Client: A tryptophan stands out on the helical face where my minibinder sits. The target is cytochrome C from Rhodospirillales, possibly just one domain.

Target sequence: MGAAGLLVLGTAGTSALQAQEPEFLLYGGKGQTQFLGCLNCSRFDKSSVWNKLGPHGSEFDEATIWSKTGVYGSQYSSLSPWHRHSTEAPEIRDRDGKSYGRFTRNQHGDRTKVESLLWILENYDYVIENLNDVRLEY

Starting binder, 71 residues: MTIEEIIQALEELNRQQEELRIQFQAIARNTKAPREEGYAQADVIFAKSRPLTAQEEELMRQLPEKLAAAA

Co-folded model of the target and the binder:
Amino acid sequence: MGAAGLLVLGTAGTSALQAQEPEFLLYGGKGQTQFLGCLNCSRFDKSSVWNKLGPHGSEFDEATIWSKTGVYGSQYSSLSPWHRHSTEAPEIRDRDGKSYGRFTRNQHGDRTKVESLLWILENYDYVIENLNDVRLEY
Amino acid sequence: MTIEEIIQALEELNRQQEELRIQFQAIARNTKAPREEGYAQADVIFAKSRPLTAQEEELMRQLPEKLAAAA
Repeated sequence: MGAAGLLVLGTAGTSALQAQEPEFLLYGGKGQTQFLGCLNCSRFDKSSVWNKLGPHGSEFDEATIWSKTGVYGSQYSSLSPWHRHSTEAPEIRDRDGKSYGRFTRNQHGDRTKVESLLWILENYDYVIENLNDVRLEY
Repeated sequence: MTIEEIIQALEELNRQQEELRIQFQAIARNTKAPREEGYAQADVIFAKSRPLTAQEEELMRQLPEKLAAAA
């Protein structure tokens, strides 16, 4: 864990995107207690939804939003982001516990207003079809 | 390639990958453009990223072998 590397990234000229956004942590399931990963962490972070080999970025693990047959990844599961009508989709929080709304395709379900996260929700078919490419860019 | 050359190549690859990531983030935040335009721009970025990632993976495969040989 290299704290010095993080300090270097804090210099003037650092990407405004990194300086303006907290880590968006996803919590789902009944009671919103199942950690489902970090939506904007590096694809090398074990917590990241973009880490193909991690517990929250795999298409095959239980606590992942990418498992099409899983409780948290199926479009037919009320606990996944991808159900168009559910009101039980995961909640987005930062490390301080502040809520940024639900990560949900349901436009009427207290949905997040964070634009880059909305892009994923509004373009889910494209994202899932191109998931390995999208993982490299988030 | 020497160990030094591999590290320098990886640093250059990372710089190029970061530039592409910044371009993609701009597409993902432009909610007013037509989806088809955004997808076309994203496809161009993906086409540029794939060979960089393939090259990075190959260099990362070589590095443990060279470190082991130097020990």

Consultant: That is target W119. The binder's first helix meets it through F24 and A28, while the second runs along target Y126, D133, V134, L136 and E137. Every structure and effect we discuss is a model's prediction, untested by experiment. Each round changes the best binder so far, which we call the template.

Client: Round 1 is A42->R, in the second helix, where the alanine rests against target Y126. What happens?

Consultant: Predicted affinity is far lower. The arginine reaches target W119 as well as Y126, while binder R29 leaves target S116. A long, charged side chain probably fits poorly beside these rings.

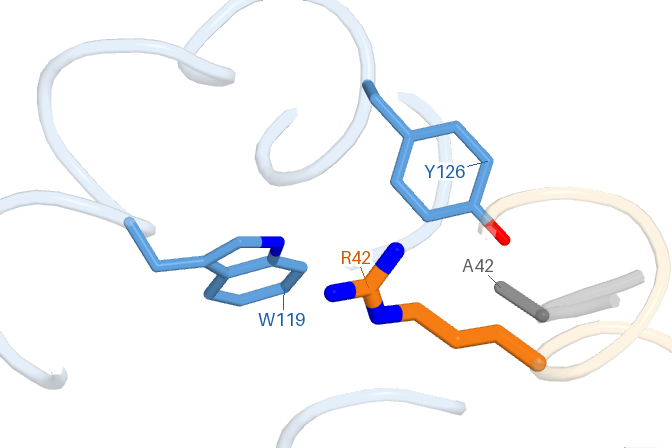
A42->R beside W119 and Y126, with the old side chain gray, the new one orange and target residues blue. The close-ups each come from a single predicted structure, whose polar contacts are dashed; a bond that most other predictions lack is treated as absent in the text.

Client: Round 2 is F24->W/D43->P. F24 lies against target W119, E137 and Y138, and D43 hydrogen-bonds to target Y126.

Consultant: The pair is expected to hurt badly, and no reliable binding arrangement emerges. Proline may disrupt the second helix, or tryptophan may be too large for its space.

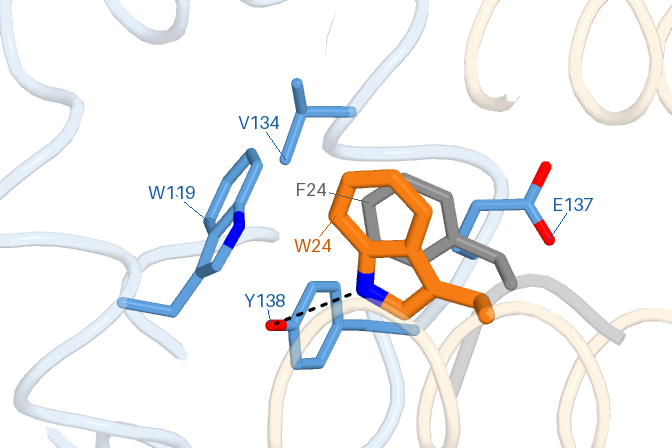
F24->W with target W119, V134, E137 and Y138.

Client: What about round 3, D43->N/R50->L? D43 has that bond to target Y126, and R50 forms a salt bridge with target D133.

Consultant: This is predicted to diminish binding. Asparagine keeps the hydrogen bond, while leucine touches target L136 instead of D133. The lost salt bridge is the likelier cause, though it isn't isolated.

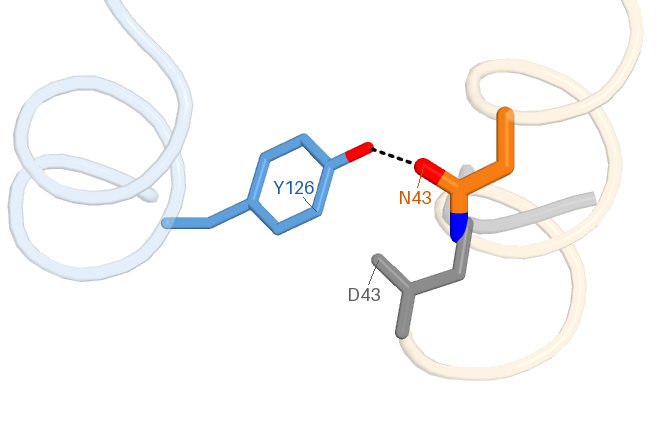
D43->N beside target Y126.

Client: Round 4 is Q25->F, in the first helix. The glutamine only grazes target E137 and Y138.

Consultant: Predicted affinity is about the same. The ring meets target S116 and Y138, but the binder shifts, separating its R29 from target E21 and S116, and its I45 from target E137. Gains and losses may cancel.

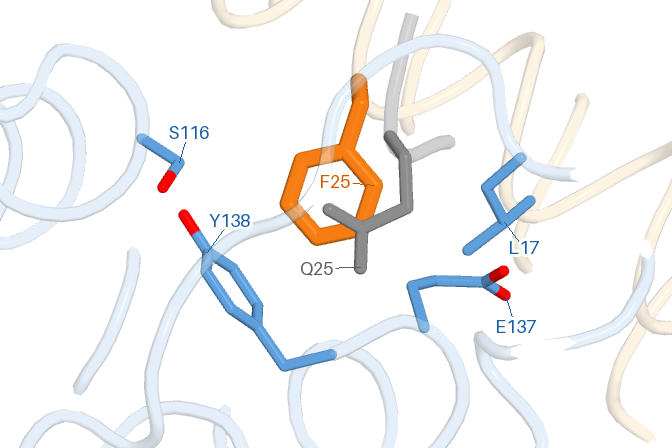
Q25->F with target L17, S116, E137 and Y138.

Client: And T53->F in round 5? This second-helix threonine leans on target L136.

Consultant: It is expected to make little difference. Phenylalanine keeps that contact and adds target R43, so the position seems to accept bulk without rewarding it.

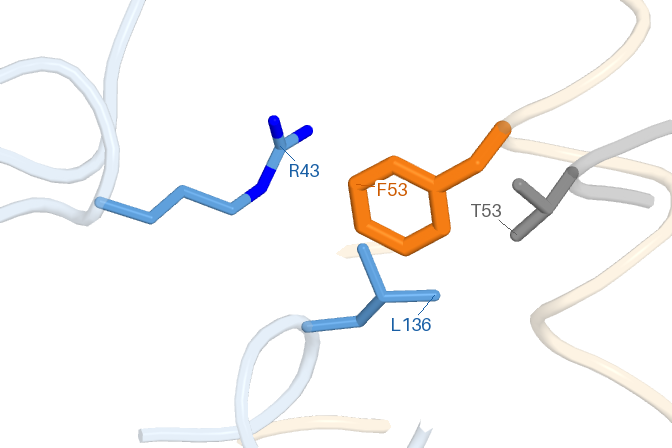
T53->F near target R43 and L136.

Client: Round 6 is Y39->R. The tyrosine, in the second helix, touches target N123 and Y126 and hydrogen-bonds to N123.

Consultant: Predicted binding holds steady. Arginine preserves the bond to target N123 and the packing against Y126, adding a backbone hydrogen bond to Y126 and a salt bridge with D125. A ring appears dispensable here.

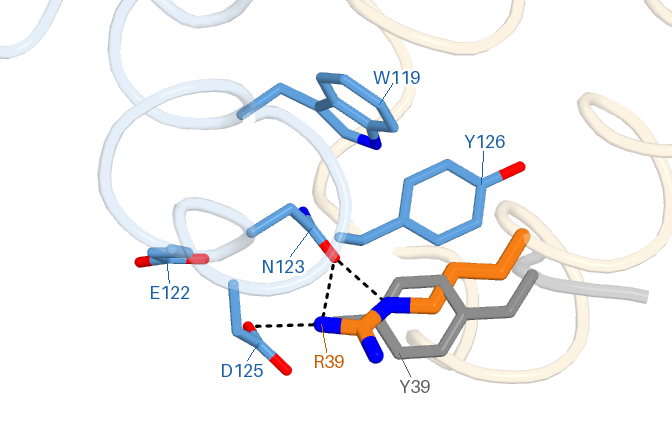
Y39->R with target W119, E122, N123, D125 and Y126.

Client: Round 7 combines Q25->Y/Y39->I, replacing the glutamine near target E137 and Y138 and the tyrosine against target N123 and Y126.

Consultant: Together they are predicted to diminish binding sharply. The binder can't be placed with confidence, leaving no contacts to explain why, when other substitutions at both positions are tolerated.

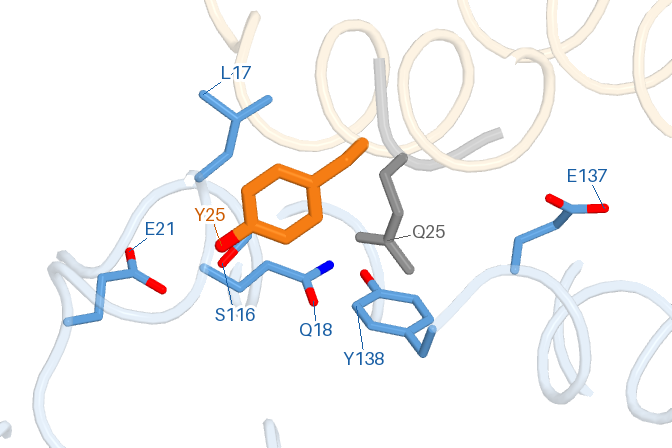
Q25->Y with target L17, Q18, E21, S116, E137 and Y138.

Client: Round 8 is R21->M/F46->P. R21 touches target E137, and F46 sits among target Y126, D133, V134 and E137.

Consultant: Predicted affinity is much lower, with no dependable pose. I suspect the proline, which removes a well-surrounded ring and a helical backbone hydrogen bond, but methionine could contribute.

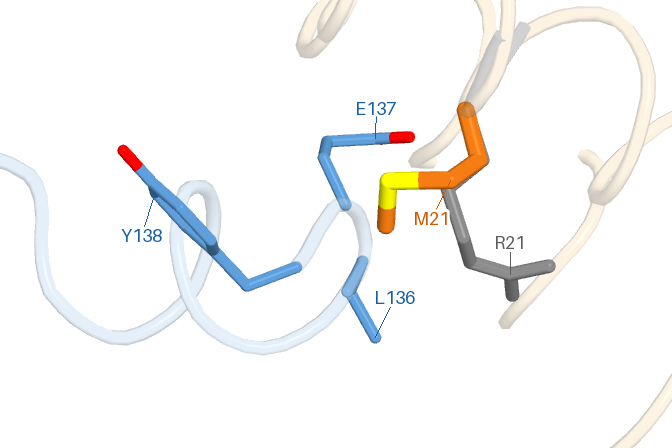
R21->M overlaid on the template's pose, with target L136, E137 and Y138.

Client: How does L20->V/Y39->T fare in round 9? L20 brushes target E137, and Y39 engages target N123 and Y126.

Consultant: Predicted affinity hardly moves, so the starting design remains the template. Valine still brushes target E137, and threonine keeps only Y126. The binder shifts, its T31 and R35 meeting target E115 and N123, perhaps offsetting lost contacts with target L136 and R43.

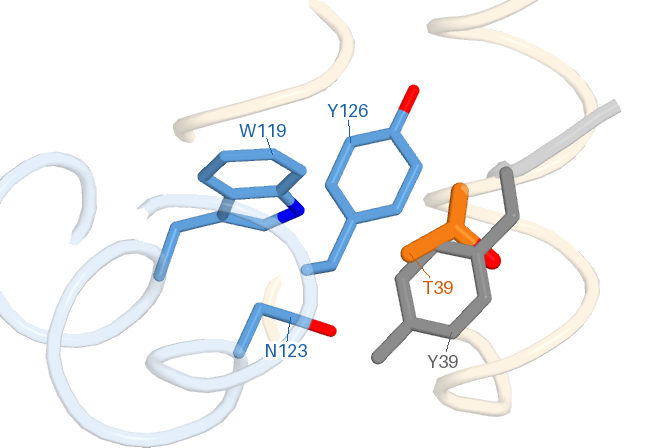
Y39->T beside target W119, N123 and Y126.

Client: Round 10 is R21->E/E56->I. R21 lies against target E137, while E56, in the second helix, makes a salt bridge with target R43.

Consultant: Predicted affinity is higher, and both changes enter the template. Binder E21 takes over the bridge to target R43 and still touches E137, while I56 has no lasting contact. In the shifted pose, binder Q17 hydrogen-bonds to target E137 and the L136 backbone, and F24 reaches target V134. The benefit may come from this reseating of the first helix.

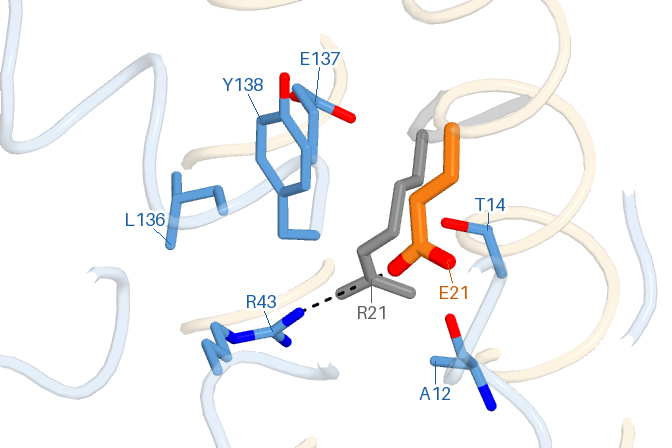
R21->E with target A12, T14, R43, L136, E137 and Y138.

Client: Round 11 is Q17->Y/A28->F. Q17 makes those new hydrogen bonds, and A28 rests on target W119.

Consultant: These are expected to hurt severely, and no convincing complex forms. Tyrosine may fail to reproduce the amide's bonds, or the rigid phenylalanine may crowd target W119.

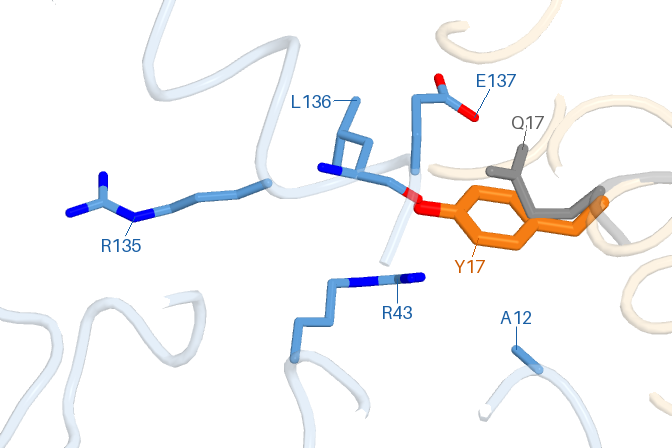
Q17->Y overlaid on the template's pose, with target A12, R43, R135, L136 and E137.

Client: In round 12 it's Q17->M/R35->M. Q17 bonds to target L136 and E137, and R35, in the second helix, to the backbone of target E122.

Consultant: Much lower predicted affinity follows, and the pose is uncertain. Methionine's side chain can't donate hydrogen bonds, so either position, or both, may lose a useful attachment.

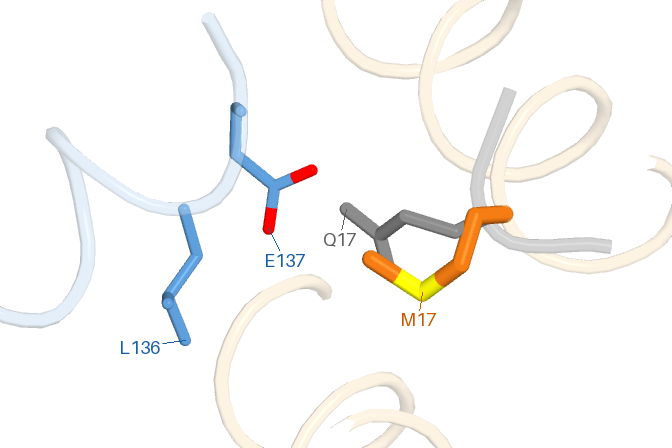
Q17->M overlaid on the template's pose, with target L136 and E137.

Client: Round 13 is L10->I/L20->I. These first-helix leucines just skim target V8 and E137, respectively.

Consultant: The combination is predicted to diminish binding greatly, with no trustworthy placement. Such faint contacts don't explain it. Isoleucine branches close to the backbone, which might disturb the helix or the binder's own packing.

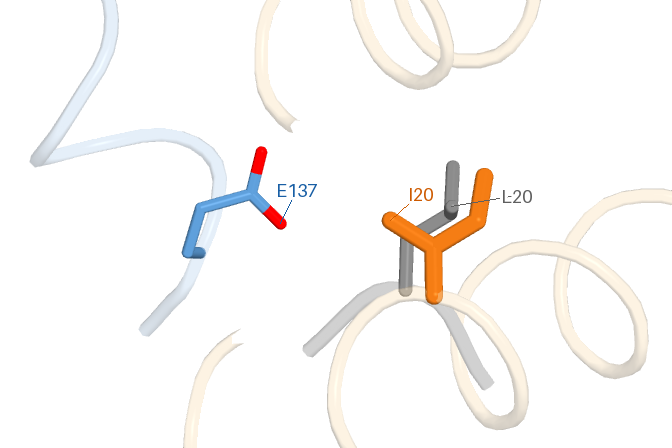
L20->I overlaid on the template's pose, beside target E137.

Client: Round 14 is A28->M, at the alanine touching target W119. What is predicted?

Consultant: It is expected to help, and it joins the template. Methionine spans target S116 and W119, and the pose adjusts so that binder I27 and Y39 also meet W119. Binder T31 trades its hydrogen bond to target E115 for packing. A flexible, nonpolar chain probably covers the tryptophan better than alanine can.

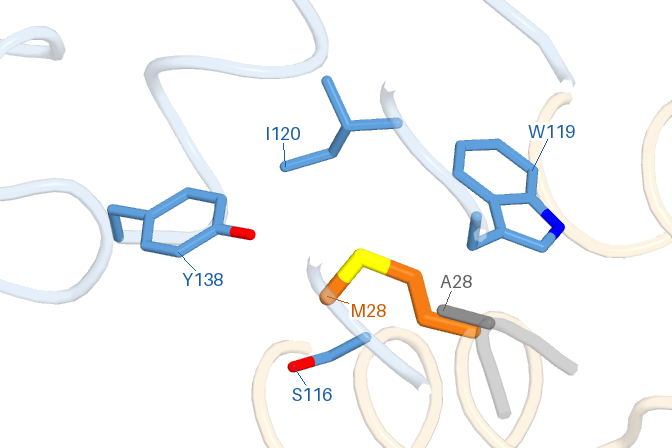
A28->M with target S116, W119, I120 and Y138.

Client: Round 15 is M28->Q/Y39->H. M28 contacts target S116 and W119, and Y39 now contacts target W119, N123 and Y126.

Consultant: Here predicted affinity is far lower, and the binder's position is unresolved. Glutamine is about as long as methionine but polar, so it may suit the tryptophan less well. The histidine could also be responsible.

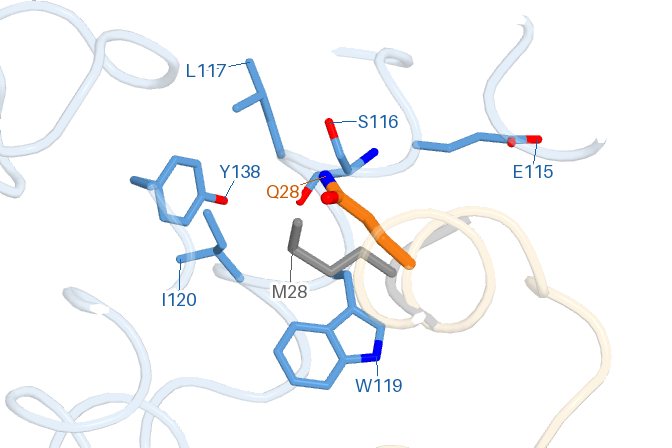
M28->Q overlaid on the template's pose, with target E115, S116, L117, W119, I120 and Y138.

Client: What of F46->Y in round 16? That ring is surrounded by target Y126, D133, V134 and E137.

Consultant: It is expected to hurt a great deal, leaving no credible pose. The only addition is a hydroxyl, which suggests that this spot lacks either room or a hydrogen-bond partner for it.

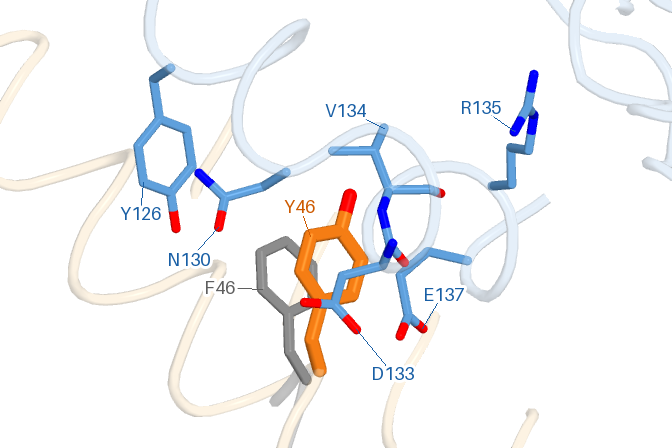
F46->Y overlaid on the template's pose, with target Y126, N130, D133, V134, R135 and E137.

Client: Round 17 is A9->E/Y39->H. A9, in the first helix, has no consistent target contact, while Y39 touches target W119, N123 and Y126.

Consultant: This is predicted to diminish binding steeply, again without a settled pose. Histidine is shared with round 15, which makes it a suspect, but the glutamate might disturb the binder itself.

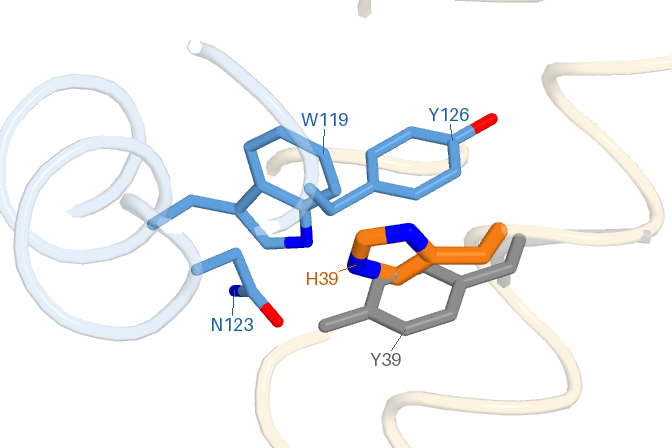
Y39->H overlaid on the template's pose, with target W119, N123 and Y126.

Client: Round 18 is E21->R/R29->N. Binder E21 now just rests against target E137, and binder R29 forms a salt bridge with the target's own E21.

Consultant: The pair is predicted to boost binding, and both changes carry forward. Asparagine hydrogen-bonds to the backbone of target S116, and binder M28 gains target I120. The restored arginine touches target E137 but sits near the like charge of R43. A closer fit around N29 may outweigh that repulsion, though neither change can be credited alone.

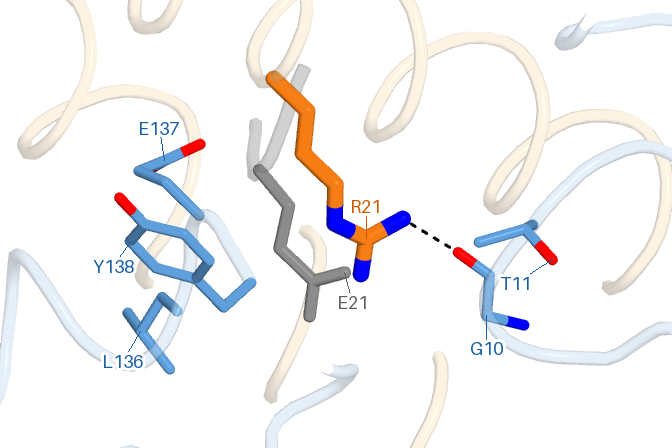
E21->R with target G10, T11, L136, E137 and Y138.

Client: Round 19 is Y39->H/T53->H. Y39 still touches target W119, N123 and Y126, and T53 touches target L136.

Consultant: Predicted affinity is essentially unchanged, so the template stays. H39 retains target N123 and Y126 but loses W119, while H53 adds hydrogen bonds to target R43 and the L136 backbone. Histidine at 39 can therefore be tolerated, perhaps depending on the template or the accompanying change.

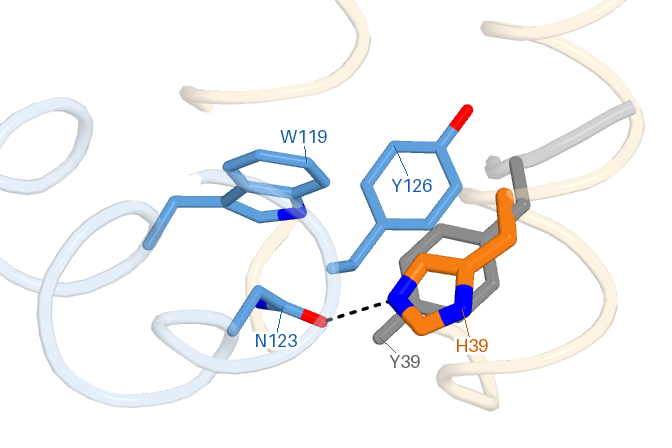
Y39->H beside target W119, N123 and Y126.

Client: Which design comes out best overall?

Consultant: The template from round 18, whose predicted affinity is far higher than the starting design's and whose interface is confidently modelled. It carries A28->M/R29->N/E56->I, with position 21 back to arginine.

Final sequence: MTIEEIIQALEELNRQQEELRIQFQAIMNNTKAPREEGYAQADVIFAKSRPLTAQIEELMRQLPEKLAAAA

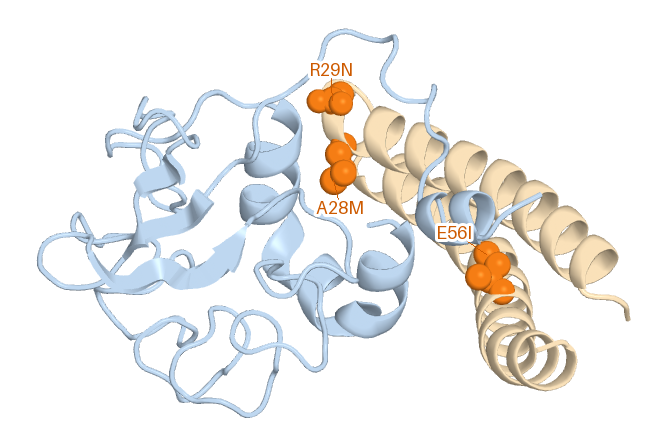
The whole final complex, with the target pale blue, the binder pale orange and side chains that differ from the start as orange spheres.

Client: So what does this target want from a binder?

Consultant: The predictions favor nonpolar cover for target W119, supplied by binder F24, I27 and a flexible methionine at 28. They also favor phenylalanine at 46, against target Y126 and V134, and alanine over arginine at 42. Positions 28, 42 and 46 offer the cleanest evidence, because single changes there move the outcome.

Around that core, the favored design has polar partners: Q17 for target L136 and E137, N29 for the target S116 backbone, R35 for target E122, D43 for target Y126 and R50 for target D133. Their individual worth is less certain, since they change only in pairs. Binder positions 25, 39 and 53 accept some alternatives without predicted gain, though 25 and 39 also appear in pairs that fare badly.

The predictions argue against a hydroxyl on the ring at 46 and a bulky, charged residue at 42. More tentatively, they disfavor proline in the second helix, a polar residue at 28, replacing both leucines at 10 and 20 with isoleucine, and removing the polar groups at 17, 35 and 50.